Substitutions in a minibinder against a CYTH domain-containing protein

The target is a CYTH domain-containing protein from Chitinophagaceae.

Target sequence: MMLECVPLKEIIINKIRLPFGIPRELVRAKLGVAYDEQNEEVLLENEDTPIFLRRDLYNQLHSNDSYFFLHYDQNNFLFELEVHHCKKIKLFGIEFNFMDEAELIANELSQHAAITEEKEGYWHFGEIRIHIMNETQMGEEENSKLGYFCCSAGELMQ

Starting binder sequence: NEWEASEQRRRLRRIIKKLKEMKDEAEGDDDVVSVIENLLSIAEKLIENSGNDDKVGIFLYFYPRYYRFLP

Predicted starting complex, target first:
Amino acid sequence: MMLECVPLKEIIINKIRLPFGIPRELVRAKLGVAYDEQNEEVLLENEDTPIFLRRDLYNQLHSNDSYFFLHYDQNNFLFELEVHHCKKIKLFGIEFNFMDEAELIANELSQHAAITEEKEGYWHFGEIRIHIMNETQMGEEENSKLGYFCCSAGELMQ
Amino acid sequence: NEWEASEQRRRLRRIIKKLKEMKDEAEGDDDVVSVIENLLSIAEKLIENSGNDDKVGIFLYFYPRYYRFLP
């Protein structure tokens, strides 16, 4: 499964174009693959207002090559891609995967967009709403390889 | 799928351990403690009510988004 991100505009999955803001049913129809629908209400201990997660899980377990979510806002329009695994990601014409060192990926991406926040194993490209983390920070044993990729159309879409 | 569920729970327990250590070290910083408590509340409820692996995915939504606010 190849995922391409065009920052703030669209996601491309195996050559299928998915502009941010299109309806959930259209995304499902264009992809034509199995998904696990998730609609969850989460109340955080220190918050009075629940957060409602509207997302579809794509994990093709028999191929073992993908584990990602597509997120939808309160109108069920696409606004975010959350990737835990896939064969390849393309961004700014740069191709990388979950076998690559996260820091090296971040450094190469930084030639195209500013790193606006950085911590151990975490890089945020705030102007284009992309962030990545390494496997260790995602809870794996000591491992500096890419473990997480996220791209979003906007801030805190609900 | 019992094996995958076990792996995801192990991953979650490692993060819980790290968050508890961060909380102890962050004593006195109310903003940081509040973020850690939100994350722990999600994670511990999932461990206590474990029976379905798709619930671990709720934590994996919040953790990377809150990580920048941790010490």

All structures and binding changes described here are computed predictions, not laboratory measurements.

The first variant is R65->K, in the binder's third helix, where the arginine forms salt bridges with target E80 and E82 and a hydrogen bond with Y148. Set against the starting design, it is predicted to be a stronger binder. Lysine keeps only the bridge to E80, but binder Y61 now packs and hydrogen-bonds against E80, and binder L60 reaches target M138. The slimmer cation may let its neighbours settle. This variant becomes the parent sequence, the best design so far and the basis for further substitutions.

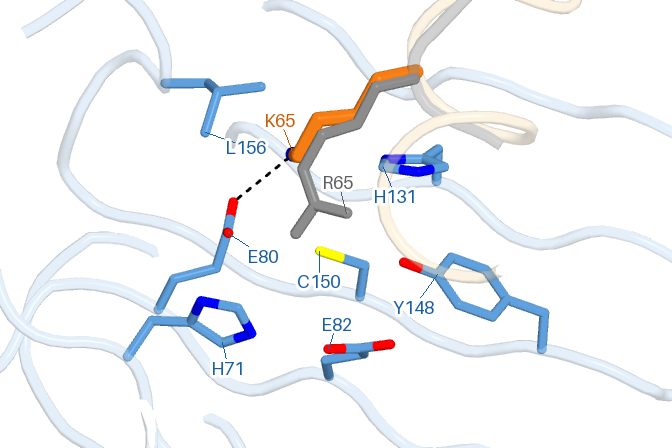
R65->K near target E80, E82 and Y148, with the old side chain gray, the new one orange and target residues blue. These views use one predicted model apiece and draw its polar contacts as dashes; the discussion ignores those that don't recur across predictions.

P64->A/Y67->L also changes helix 3. The proline rests on target M133, M138 and Y148, while the tyrosine lies against K119, Y122, M133 and Q137 and hydrogen-bonds to K119, E120 and Q137. Predicted affinity rises, and both substitutions are kept. Alanine lets go of M138; leucine preserves the packing and the backbone bond to K119, and binder Y63 picks up a bond to Q137. Removing proline may relax the helix, or leucine may fit better, but their contributions cannot be separated.

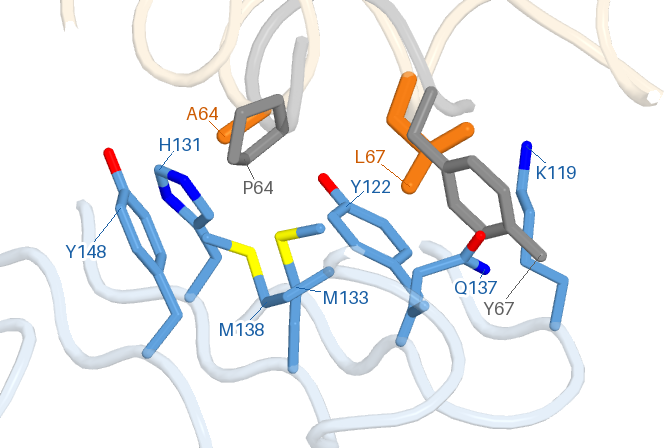
P64->A/Y67->L with target K119, Y122, M133, Q137 and Y148.

S34->T alters a helix 2 serine that hydrogen-bonds to N46 in a target loop. Introduced into the parent sequence, it produces no net change in predicted binding. Threonine only packs against N46, suggesting that those hydrogen bonds contribute little. The serine stays.

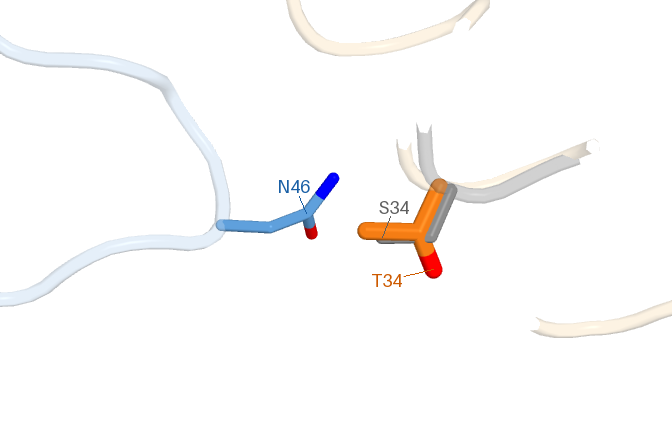
S34->T beside target N46.

Y61->F removes the hydroxyl from a helix 3 tyrosine that contacts target L53, H71, E80 and E82 and hydrogen-bonds to E80. Set against the parent sequence, this variant is a far weaker binder in the model and is discarded. The ring still meets L53 and H71 but loses both glutamates. The hydroxyl probably matters because it gives an acidic patch a hydrogen-bond donor.

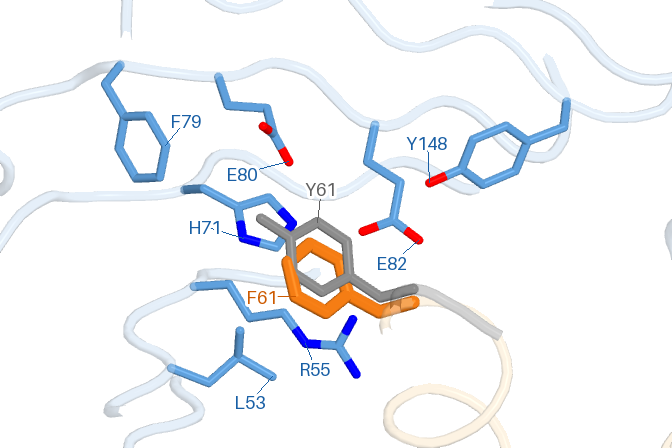
Y61->F among target L53, H71, E80 and E82.

Y61->P replaces the same tyrosine, which spans target L53, H71 and the glutamates, with proline. Computed affinity falls sharply, so tyrosine remains. Proline reaches only L53. It offers neither an aromatic face nor a donor, and may also distort the helix.

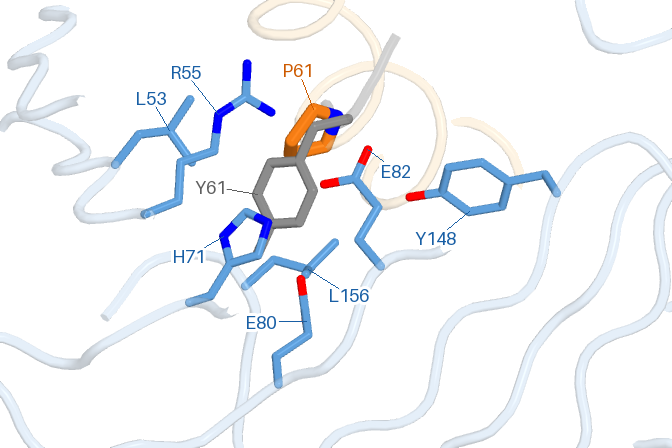
Y61->P with target L53, H71, E80 and E82.

R68->K changes a residue late in helix 3 that lies against target E117, Y122 and H124. It leaves predicted binding about where it was and is not retained. Lysine loses H124 but keeps E117 and Y122, so either long, basic side chain seems to serve.

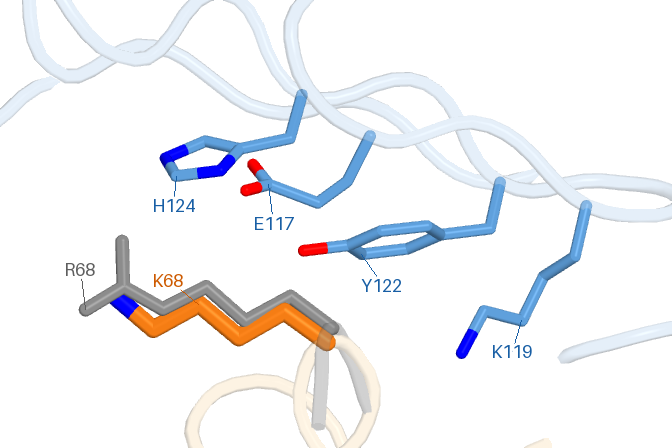
R68->K beside target E117, Y122 and H124.

D54->L/Y66->M replaces two helix 3 residues: an aspartate hydrogen-bonded to target Q38, and a tyrosine that grazes L44 and I51. The variant is modelled as equivalent to the parent sequence, which stands. Leucine packs against Q38 and E40, while methionine finds no stable partner. Both positions may be tolerant, or a gain may cancel a loss.

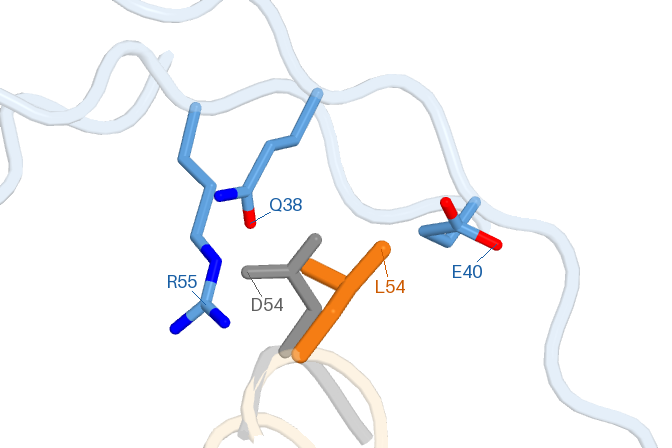
D54->L near target Q38, E40 and R55.

R14->Y/R68->N removes two arginines. Binder R14, in helix 1, bonds to the backbone of target G139 and forms a salt bridge with E141; binder R68 lies on E117, Y122 and H124. Predicted affinity drops steeply, and the pair is dropped. Tyrosine packs against T136, G139 and E141 without the polar links. Asparagine hydrogen-bonds to H124 but leaves Y122, and binder L67 loses its packing on K119 and Q137. Removing positive charge beside glutamates is a plausible cause, though neither substitution can be blamed individually.

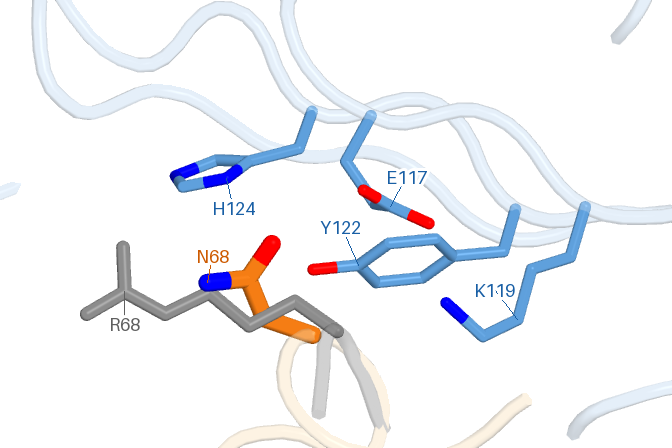
R68->N with target E117, K119, Y122 and H124.

G57->E adds a side chain in helix 3, where glycine only brushes target R55 and E82. Introduced into the parent sequence, it produces a gain in predicted binding and is carried forward. The glutamate hydrogen-bonds to the target's Y67 and packs against that ring and the target's F69. It apparently fills unused space, and replacing glycine may also steady the helix.

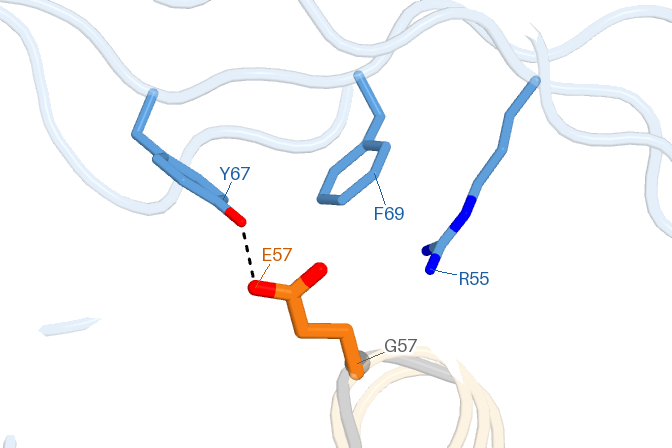
G57->E near target R55, Y67 and F69.

I42->M changes a helix 2 isoleucine that packs against target L44. The variant is predicted to bind more strongly than the parent sequence and replaces it. Methionine makes only glancing contact with L44, so the interface contacts do not explain the gain.

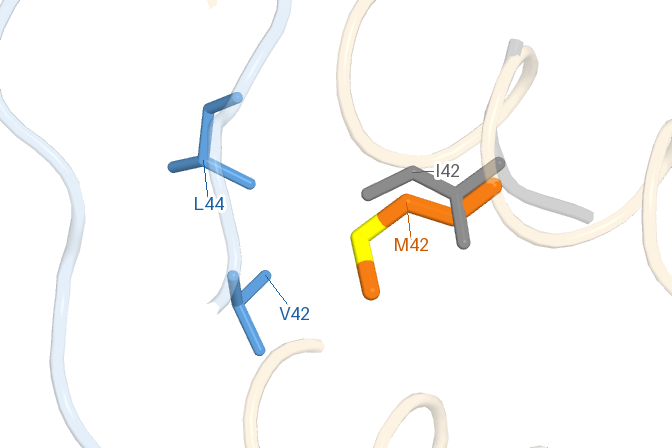
I42->M beside target V42 and L44.

R11->W replaces a helix 1 arginine that bonds to the backbone of target M138, packs along G139 and E140, and forms a salt bridge with E140. Modelled affinity is much lower, so arginine stays. Tryptophan keeps the backbone bond and packs on M138 and G139, but the salt bridge disappears, and binder R14 and I15 lose packing on the same stretch. A bulky, neutral ring seems poorly suited to this acidic loop.

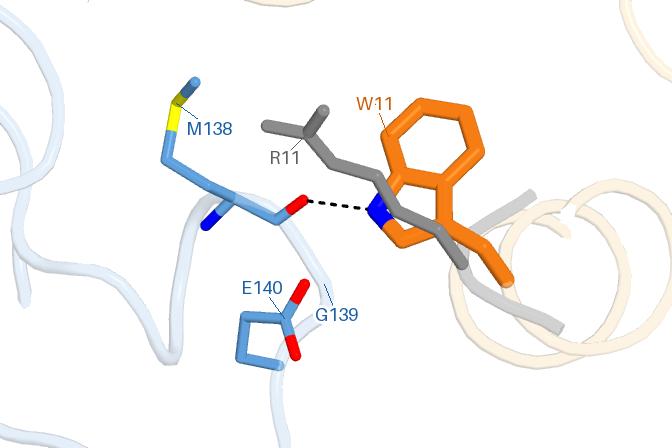
R11->W against target M138, G139 and E140.

I58->V shortens a helix 3 side chain that touches target E40 and L53. It produces no net change in computed binding and is not adopted. Valine keeps L53 and gives up E40, which suggests that the E40 contact is dispensable.

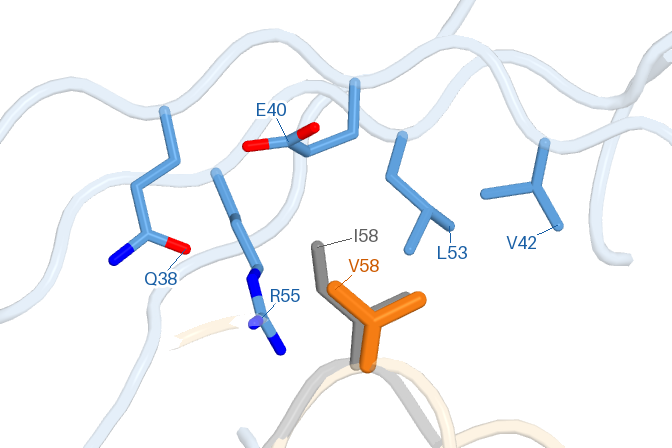
I58->V near target E40 and L53.

K18->S replaces a helix 1 lysine resting on target T136. Set against the parent sequence, the variant is predicted to bind about equally, and lysine remains. Serine makes no lasting contact, so this position probably carries little of the interface.

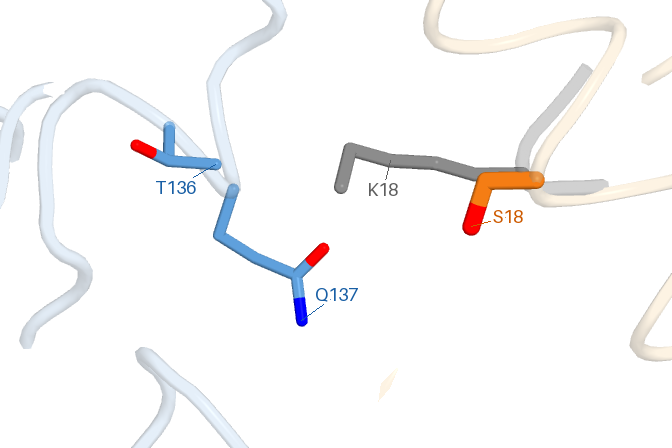
K18->S near target T136 and Q137.

F69->H changes the binder's own F69, in helix 3, which has no consistent contact with the target. Predicted affinity is essentially flat, and the parent sequence stands. Histidine does not engage the target either, which likely explains the result.

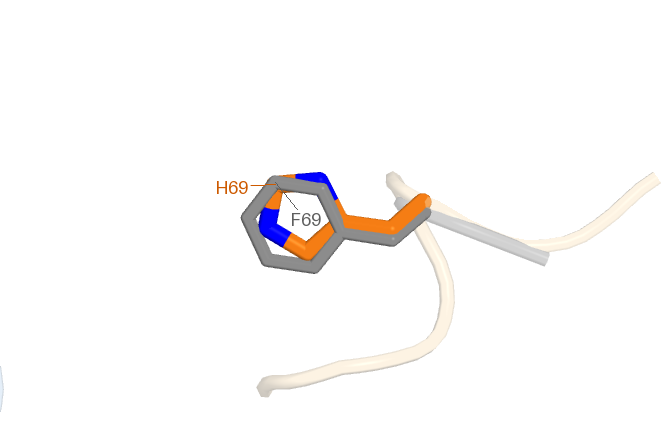
F69->H, with no target residue close enough to be drawn.

R11->A/Y61->H revisits the arginine paired with target E140 and the tyrosine bonded to target E80, which by now also touches L156. Together they produce a loss in predicted binding and are discarded. Alanine retains only a contact with G139. Histidine keeps L53, H71 and E82 and hydrogen-bonds to E82, but loses E80 and L156. The loss is milder than with Y61->F or R11->W, perhaps because histidine still offers a polar ring and alanine adds no bulk; each one's share is unknown.

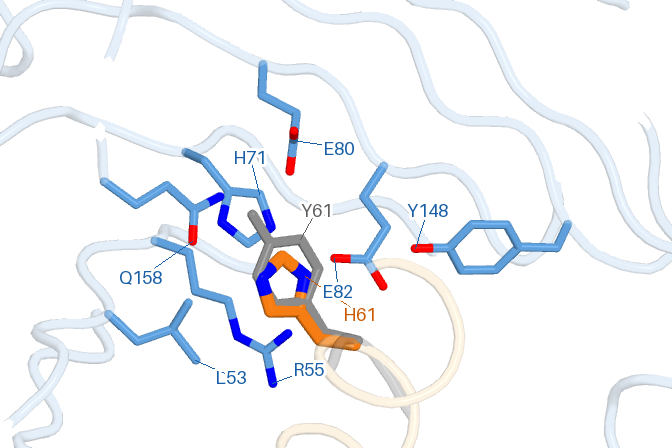
Y61->H among target L53, H71, E80 and E82.

F62->Y adds a hydroxyl to a helix 3 ring packed against target V42, I51 and L156. The variant is an equivalent binder in the model, so phenylalanine is kept. Tyrosine holds V42 and I51 but loses L156, and this hydrophobic patch appears to offer its hydroxyl no partner.

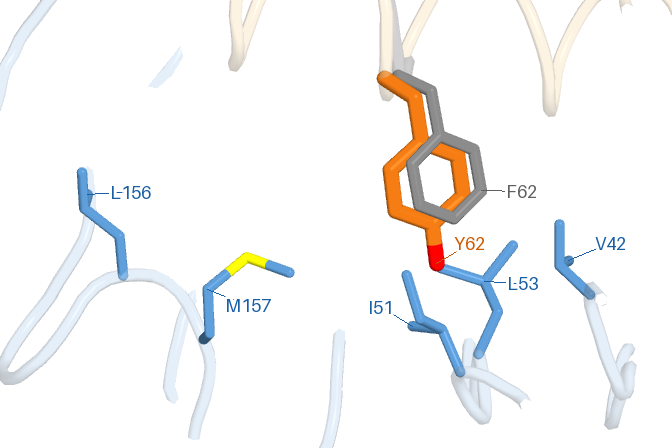
F62->Y against target V42, I51 and L156.

L60->M changes a helix 3 leucine that rests on target M138. Predicted affinity hardly moves, and leucine stays. Methionine makes the same contact, so either hydrophobic side chain seems adequate.

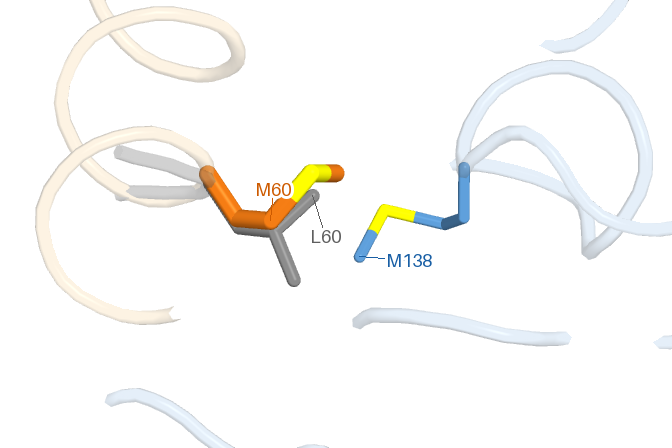
L60->M beside target M138.

The best design overall carries I42->M/G57->E/P64->A/K65 in place of R65/Y67->L. It is predicted to bind far better than the starting design, with a confidently modelled interface.

Final binder sequence: NEWEASEQRRRLRRIIKKLKEMKDEAEGDDDVVSVIENLLSMAEKLIENSGNDDKVEIFLYFYAKYLRFLP

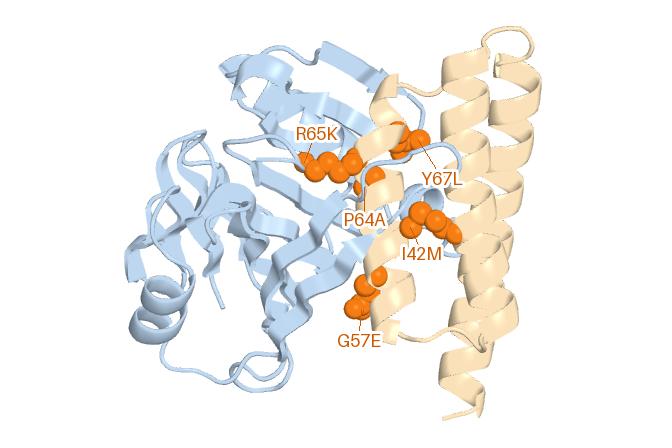
The final complex, with the target pale blue, the binder pale orange and side chains that differ from the start as orange spheres.

The predictions favor a binder whose third helix carries most of the interface. Position 61 is best as tyrosine, with its ring on target L53 and H71 and a hydrogen bond to E80, and lysine is preferred to arginine at 65 beside the same glutamate. Glutamate at 57 reaches the target's Y67 and F69. Alanine at 64 and leucine at 67 are favored as a pair around target M133. Hydrophobic side chains at binder 58, 60 and 62 cover target L53, M138 and V42/I51, and accept conservative changes, while position 68 takes arginine or lysine near target E117 and Y122.

Elsewhere, the predictions favor arginine at binder 11, and probably at 14, facing target E140 and E141, and methionine at 42 for reasons that remain unclear. Binder positions 18, 34 and 69 tolerate the substitutions tried. The changes they argue against are removing the hydroxyl or ring at 61, placing a bulky neutral residue at 11, and stripping the positive charge from 14 and 68 together.